Client: What surface does this nanobody cover on the stress-response A/B barrel domain-containing protein from Corynebacterium?

Target: MIRHVLMIRWKDSFTDDIRSKWVDGLEKLEANIPGLLKLIHGHDILKTEKSWDHVIIADFTSTEAIAVYNTHPLHEAIKPYSLPNAEEIAYVDFELP

Starting nanobody: EVQLLESGGGEVQPGGSLRLSCAASGSISGIFAMSWYRQAPGKQREWVSTINDDGGTAYAESVKGRFTISRDNAKNTLYLQMSSLRAEDTAVYYCARIDPGEDDDDLYEVYWGQGTLVTVKP

Here is the predicted structure of the unmutated complex.
């Protein structure tokens, strides 16, 4: 089982209206993408200078399932809300015991 | 029964332009999104661009500024206007359509076209 951890820093253009649409689409990915076992996400609560703004944690059956996720039309369908409004994205993928 | 048919592919010189079309057999009003993908020989299919139901767009970094996605709901057609074409743009281009599920609003239906070949000469 592979865990994907993604952190995002938003631009000021990521308004509450856009966030709402993005969250709605993001939360539907789990039911619709084969090999995606679990997806959780949340906003940062400490808001320090070193804090990022949002995290996504997703669990996959395999690295092949990550490839399916990365090219899945539903995953790409929410990018109009996030991609133009993201300042920076970082991620790590690691194997769970 | 949704069917998607791409057209407009062909051979072009570097720096040239093409307009791809994807005709849907049914209405494209009220869908979740439509997208273009491409697959070069020996490579994985990669995302190119998406337009969602309220008209928002996003582009892969490799095509941003050169490609424009649009749609015409009256004609049930998705377009990709490609300009400043480069050899690395050579691929089979596919359209995809994402509809809300009929029985469960947490589920979505994804439909794919058969593809149209774009060749940019070296």
């Amino acid at each position: 089982m592979i865990r994907h951890v993604l952190m995002i820093r938003w631009k000021d253009s990521f308004t509450d209206d856009i966030r709402s649409k993005w969250v709605d689409g993001l939360e539907k990915l789990e039911a619709n993408i084969p090999g995606l076992l679990k997806l959780i996400h949340g906003h940062d609560i400490l808001k320090t200078e070193k804090s990022w703004d949002h995290v996504i944690i997703a669990d996959f059956t395999s690295t092949e399932a990550i490839a399916v996720y990365n090219t899945h039309p539903l995953h790409e369908a929410i990018k109009p809300y996030s991609l133009p409004n993201a300042e920076e994205i970082a991620y790590v993928d690691f194997e769970l015991p | 029964e949704v069917q998607l048919l791409e057209s407009g592919g062909g051979e072009v010189q570097p720096g040239g332009s093409l307009r791809l079309s994807c005709a849907a057999s049914g209405s494209i009003s009220g869908i979740f999104a439509m997208s273009w993908y491409r697959q070069a020989p020996g490579k994985q299919r990669e995302w190119v661009s998406t337009i969602n139901d309220d008209g928002g767009t996003a582009y892969a970094e490799s095509v941003k500024g050169r490609f424009t996605i649009s749609r015409d709901n009256a004609k049930n057609t998705l377009y990709l206007q490609m300009s400043s074409l480069r050899a690395e743009d050579t691929a089979v281009y596919y359209c995809a359509r994402i509809d809300p599920g009929e029985d469960d609003d947490d589920l979505y239906e994804v439909y794919w076209g058969q593809g149209t070949l774009v060749t940019v000469k070296p």

Consultant: A largely helical patch. The target's Pro73, Leu74, Ala77 and Pro80 offer nonpolar surface to the binder's CDR loops and framework, with target Lys21, Lys28, Asn32 and Tyr81 supplying polar partners. Numbering is sequential along each chain, not by antibody convention. All structures and binding changes here are computed, with no laboratory measurement.

Client: With the start as our reference, how does p.Asp54Glu + p.Asp106Tyr fare?

Consultant: Predicted binding is reduced. In the reference, binder Asp54 forms a salt bridge with target Lys21, and Asp106 has a backbone hydrogen bond to target Asn32. The new design has no reliable pose, so the cause stays open.

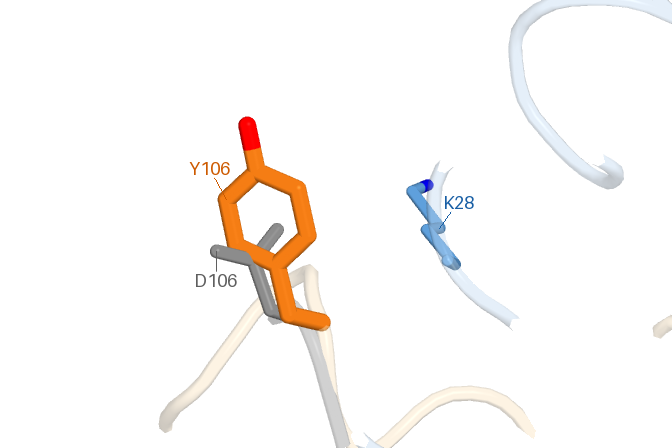
p.Asp106Tyr near target Lys28, with the old side chain gray, the new orange and target residues blue. In every panel, a dashed line is a polar contact in that particular model; the description keeps to bonds found in a majority of the models.

Client: And p.Phe32Leu + p.Ala58Pro?

Consultant: Predicted affinity falls sharply. Binder Phe32 normally lies against target Leu74, Ala77 and Ile78, and Ala58 against target Lys79 and Pro80. Leucine may fill less space and proline may strain the backbone, but no dependable structure shows either.

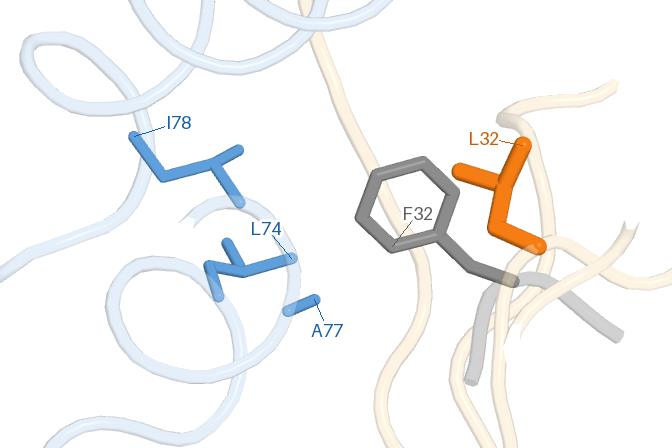
p.Phe32Leu beside target Leu74, Ala77 and Ile78.

Client: What about p.Asn52Thr?

Consultant: Predicted binding is improved, and this becomes the reference. This CDR2 position trades a hydrogen bond to target Tyr81 for packing against Pro80 and Tyr81. Threonine's methyl group probably suits those two rings.

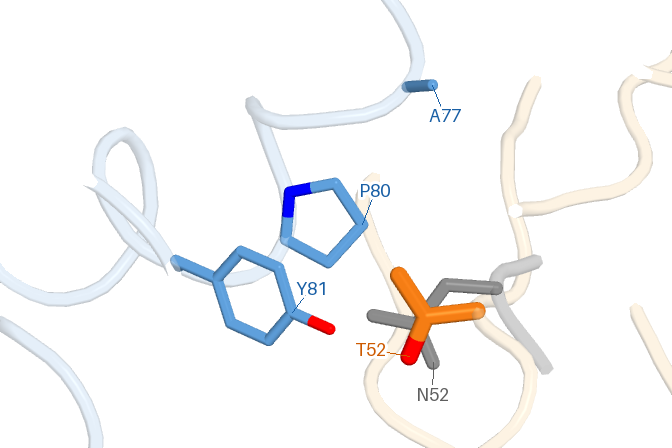
p.Asn52Thr with target Ala77, Pro80 and Tyr81.

Client: How does p.Asp54Ser + p.Thr57Val compare?

Consultant: It is inferior by the score. Serine gives up Asp54's salt bridge to target Lys21 and hydrogen bond to Tyr81. The binder also sits differently, with position 57 grazing target Glu64 instead of Pro80 and Pro84. The lost charge may matter, though neither substitution is isolated.

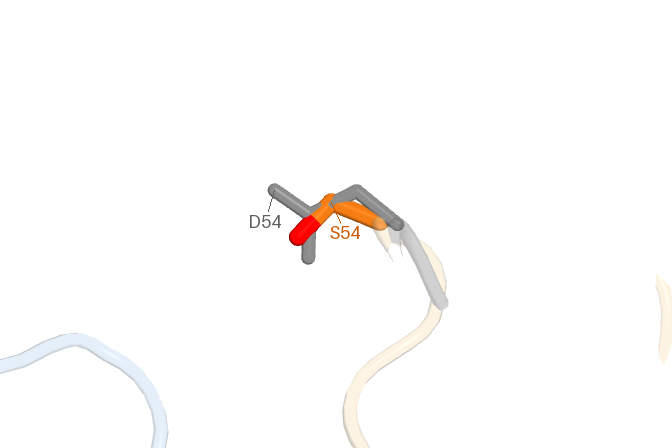
p.Asp54Ser, with the old binder overlaid on the new pose.

Client: And p.Ala58Phe + p.Tyr108Val?

Consultant: The pair is computed to be unfavorable. Phe58 keeps target Pro80 but loses Lys79, while the smaller Val108 holds target Asn32 but misses Lys28 and Leu74. Binder Phe32 also leaves its nonpolar patch.

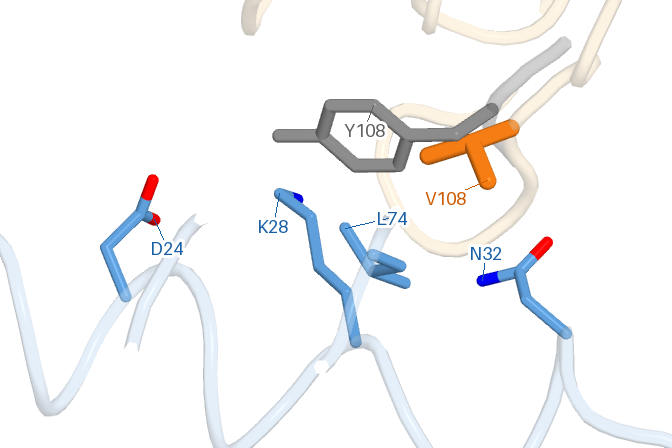
p.Tyr108Val among target Asp24, Lys28, Asn32 and Leu74.

Client: What does p.Asp106Asn do?

Consultant: Predicted binding is essentially unchanged, so the reference stays. The neutral amide drops a salt bridge to target Lys28 but keeps the backbone hydrogen bond to Asn32, suggesting that this charge is dispensable.

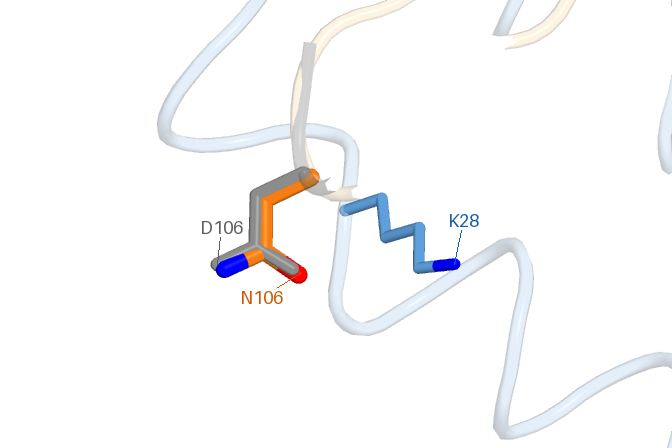
p.Asp106Asn next to target Lys28.

Client: And p.Tyr108Asp?

Consultant: It is predicted to be severely damaging. Tyr108 spans target Lys28, Asn32 and Leu74. No trustworthy pose emerges for aspartate, but a short, charged side chain is presumably a poor replacement for a ring resting on leucine.

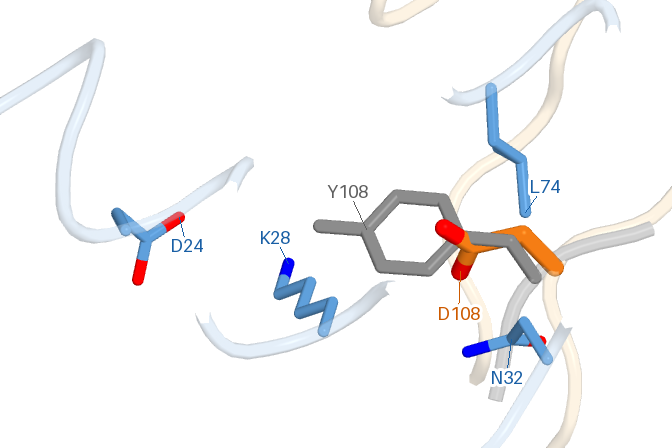
p.Tyr108Asp with target Asp24, Lys28, Asn32 and Leu74.

Client: What happens with p.Gly30Ser + p.Ile98Val?

Consultant: Predicted affinity rises, and both enter the reference. Position 30 has no stable target contact either way. Val98 reaches target Leu74 as well as the Pro73 that isoleucine touches. Binder Thr50 gains a hydrogen bond to the backbone of target Glu76, and binder Asp54 settles against target Tyr81. The smaller valine may allow closer seating, though serine could contribute indirectly.

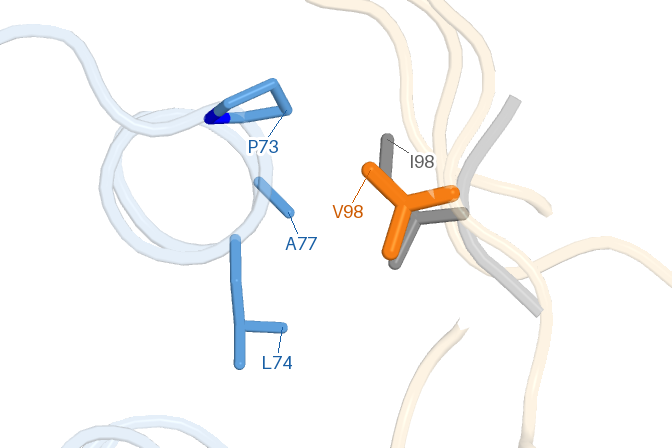
p.Ile98Val facing target Pro73, Leu74 and Ala77.

Client: And p.Thr57Trp + p.Ala58Phe?

Consultant: Predicted binding is greatly reduced. Trp57 finds no lasting partner, and Phe58 again loses target Lys79. Binder Trp47 parts from target Lys79 and Leu83, and Thr50's new hydrogen bond disappears. The added bulk may lever this side of the binder away.

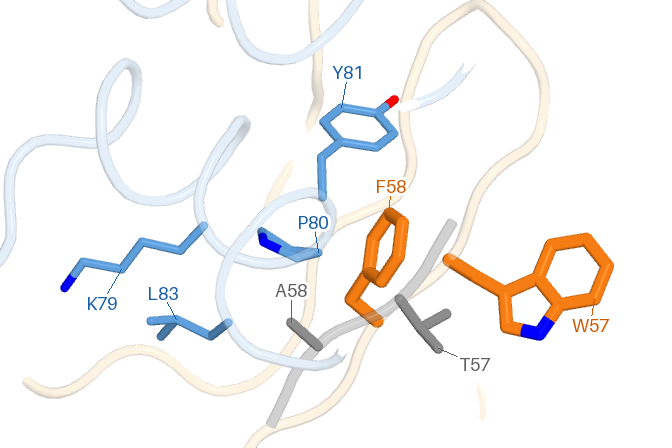
p.Thr57Trp + p.Ala58Phe near target Lys79, Pro80, Tyr81 and Leu83.

Client: What about p.Gly56Tyr + p.Thr57Ile?

Consultant: This design is superior by the score and becomes the reference. Where glycine only brushes target Pro80, Tyr56 covers Ile18, Pro80 and Tyr81. Ile57 stays as peripheral as threonine, and binder Ala58 gains target Pro84. Nonpolar surface buried by the new ring is the likeliest explanation, although the substitutions arrive together.

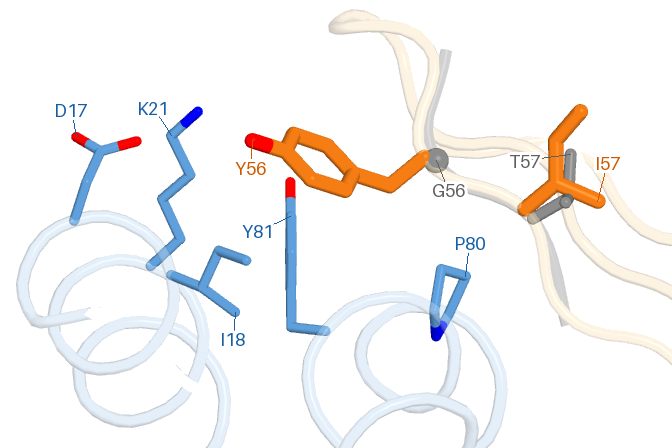
p.Gly56Tyr + p.Thr57Ile with target Asp17, Ile18, Lys21, Pro80 and Tyr81.

Client: How does p.Ser35Tyr + p.Tyr59Asn fare?

Consultant: It is computed to be highly unfavorable. Binder Ser35 and Tyr59 only skim target Glu76 and Leu83, respectively, and the new pose is uncertain, so contacts explain little. Tyrosine may lack room at position 35.

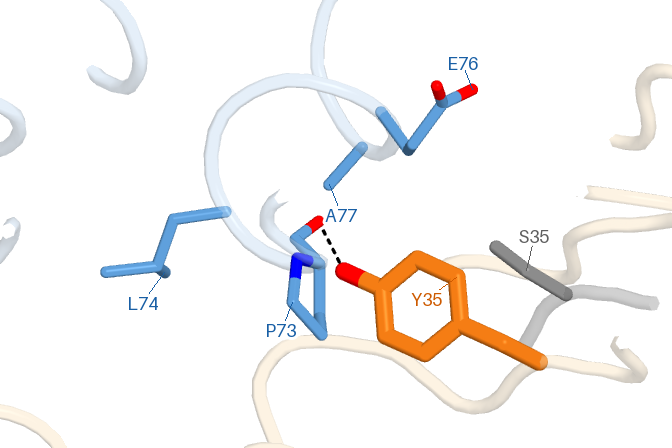
p.Ser35Tyr beside target Pro73, Leu74, Glu76 and Ala77.

Client: And p.Ala33Val?

Consultant: Predicted affinity falls. Valine still meets target Ala77, but its binder neighbor Phe32 loses target Leu74, Ala77 and Ile78. The branched side chain probably holds CDR1 off a helix that alanine fits closely.

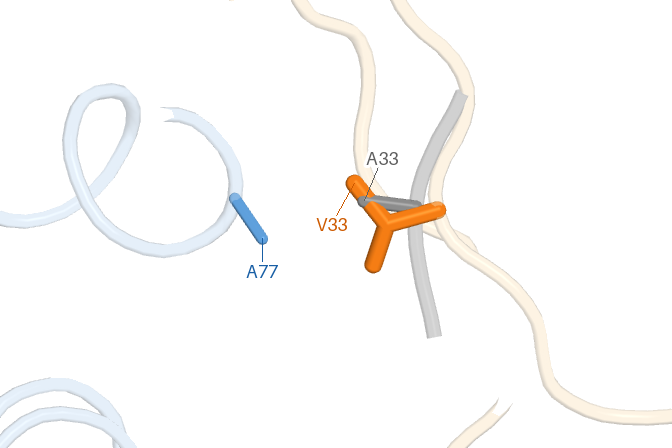
p.Ala33Val opposite target Ala77.

Client: What of p.Ala96Leu + p.Leu107Phe?

Consultant: That design is far inferior by the score. Leu96 retains target Pro73, and Phe107 makes fuller contact with target Ala31. However, binder Tyr37 loses its packing and hydrogen bond with target Thr71, and binder Thr50 its bond to target Glu76. Larger side chains may displace these anchors.

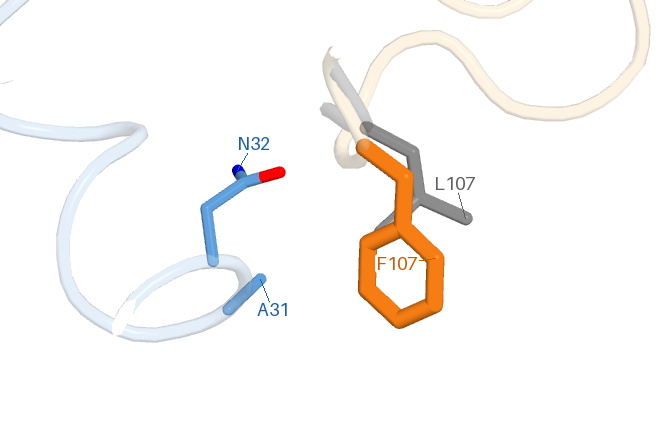
p.Leu107Phe alongside target Ala31 and Asn32.

Client: And p.Tyr56Gly + p.Asp106Tyr?

Consultant: Predicted binding is reduced. Glycine surrenders the packing on target Ile18, Pro80 and Tyr81. Tyr106 keeps the backbone bond to target Asn32 and leans on Lys28, apparently without making up for the missing ring at 56.

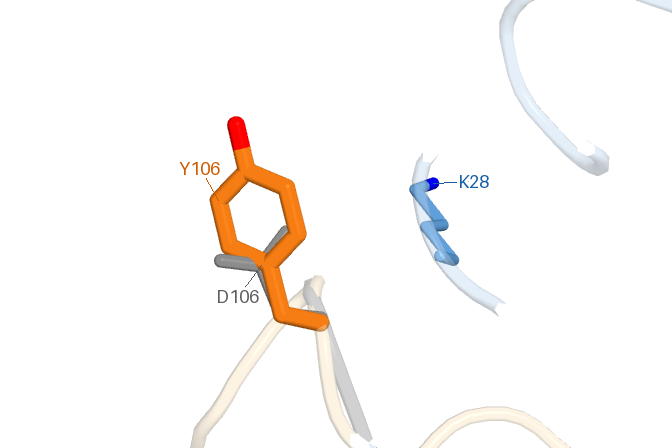
p.Asp106Tyr beside target Lys28.

Client: How about p.Leu107Ile + p.Tyr108Phe?

Consultant: The pair is predicted to be tolerated, with no clear gain, so the reference stands. Phe108 preserves tyrosine's contacts with target Lys28, Asn32 and Leu74, suggesting that the ring matters more than the hydroxyl. Position 107 remains marginal, and binder Asp106 regains a salt bridge to target Lys28.

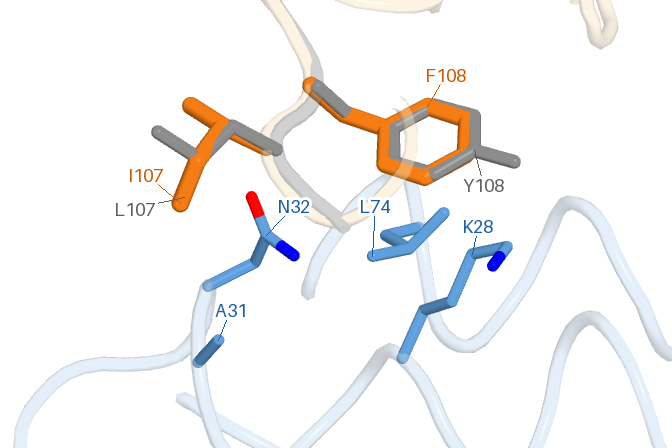
p.Leu107Ile + p.Tyr108Phe with target Lys28, Ala31, Asn32 and Leu74.

Client: And p.Asp53Tyr + p.Val110Tyr?

Consultant: Together they are computed to be unfavorable. Position 53 hardly reaches target Tyr81 with either residue. Tyr110 adds target His72 to valine's Pro73 contact, but binder Ala96 loses that proline, perhaps through crowding.

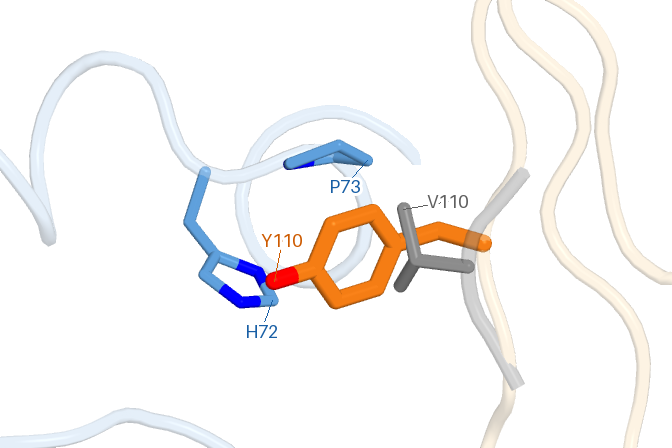
p.Val110Tyr near target His72 and Pro73.

Client: What does p.Ala33Gly + p.Tyr56Gly do?

Consultant: Predicted affinity falls steeply. Gly33 scarcely reaches target Ala77, and Gly56 again forfeits the ring's packing, though binder Asp106 pairs with target Lys28. The drop exceeds that of the other design removing Tyr56, hinting that Ala33's methyl group is useful.

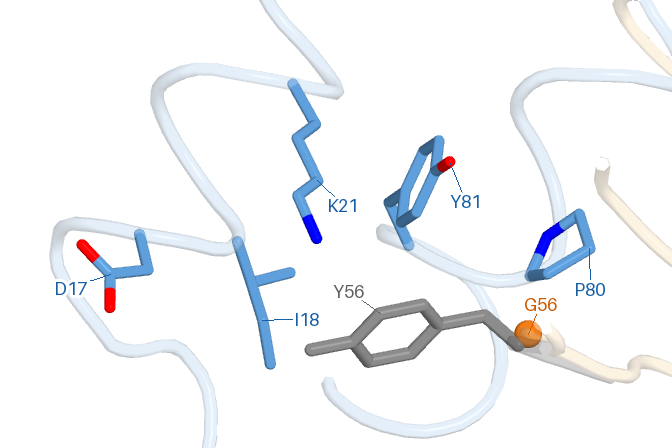
p.Tyr56Gly among target Asp17, Ile18, Lys21, Pro80 and Tyr81.

Client: And p.Ser35Arg + p.Val98Ile?

Consultant: This is predicted to be very damaging. The binder cannot be placed reliably, so the fate of Val98's contacts with target Pro73 and Leu74 is unknown. Earlier designs accommodate isoleucine, which casts more suspicion on a long arginine replacing the small serine near target Glu76.

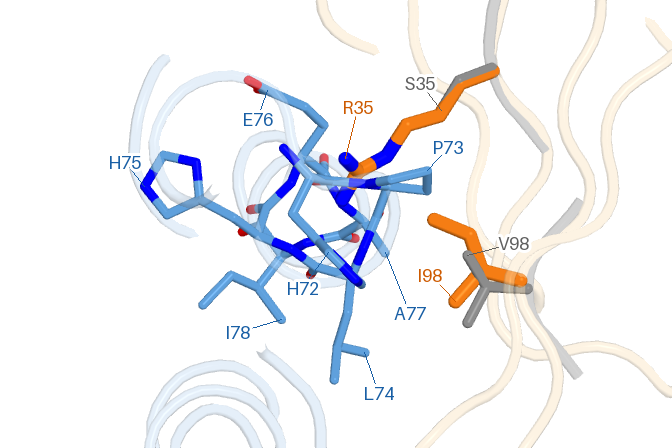
p.Ser35Arg + p.Val98Ile overlaid on the reference pose, with target His72 through Ile78.

Client: What about p.Thr50Val + p.Val110Trp?

Consultant: Predicted binding is strongly reduced. Thr50 rests on target Ala77 and Pro80 and bonds to the Glu76 backbone, while Val110 sits on target Pro73. Valine lacks threonine's hydroxyl and tryptophan may crowd the proline, but without a credible pose both explanations are tentative.

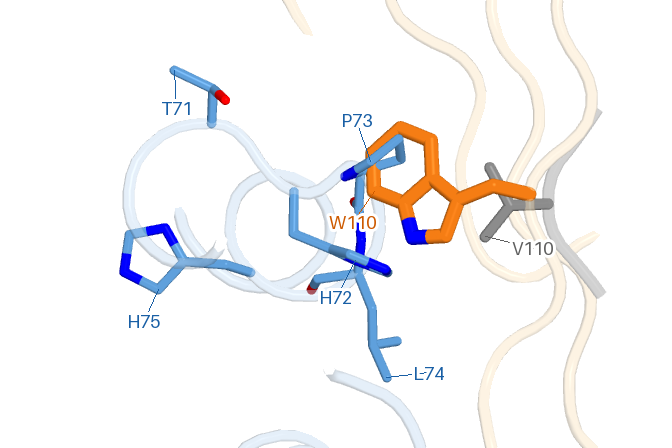
p.Val110Trp overlaid on the reference pose, with target Thr71 through His75.

Client: Which design ranks highest overall?

Consultant: The one carrying p.Gly30Ser + p.Asn52Thr + p.Gly56Tyr + p.Thr57Ile + p.Ile98Val. Its predicted binding is greatly improved over the start, and its interface is modelled with confidence.

Sequence: EVQLLESGGGEVQPGGSLRLSCAASGSISSIFAMSWYRQAPGKQREWVSTITDDGYIAYAESVKGRFTISRDNAKNTLYLQMSSLRAEDTAVYYCARVDPGEDDDDLYEVYWGQGTLVTVKP

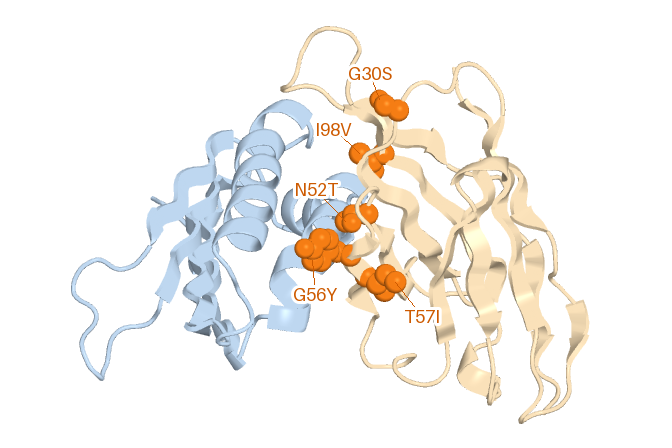
The final complex, with the target pale blue, the binder pale orange and side chains that differ from the start as orange spheres.

Client: So what does this target want from a binder?

Consultant: The predictions favor compact side chains against the central helical surface: binder Ala33 on target Ala77, binder Thr52 and Ala58 on target Pro80, and binder Ala96, Val98 and Val110 around target Pro73.

Around these they favor aromatic rings: binder Phe32 and Tyr108 (or phenylalanine) on target Leu74, and binder Tyr56 across target Ile18, Pro80 and Tyr81. Framework Tyr37, Trp47 and Trp112 also carry the interface, though none is varied here.

The polar links to preserve appear to be binder Thr50 to the target's Glu76 backbone, binder Asp54 to target Lys21, and CDR3's backbone bonds with target Asn32. The charge at binder position 106 seems optional.

The predictions disfavor aspartate at binder position 108 and valine at 33. With less certainty, because the evidence comes from paired substitutions, they also disfavor removing the ring at 56 or adding bulk at 35, 58, 96 and 110. A larger side chain can gain a local contact while the design loses others elsewhere.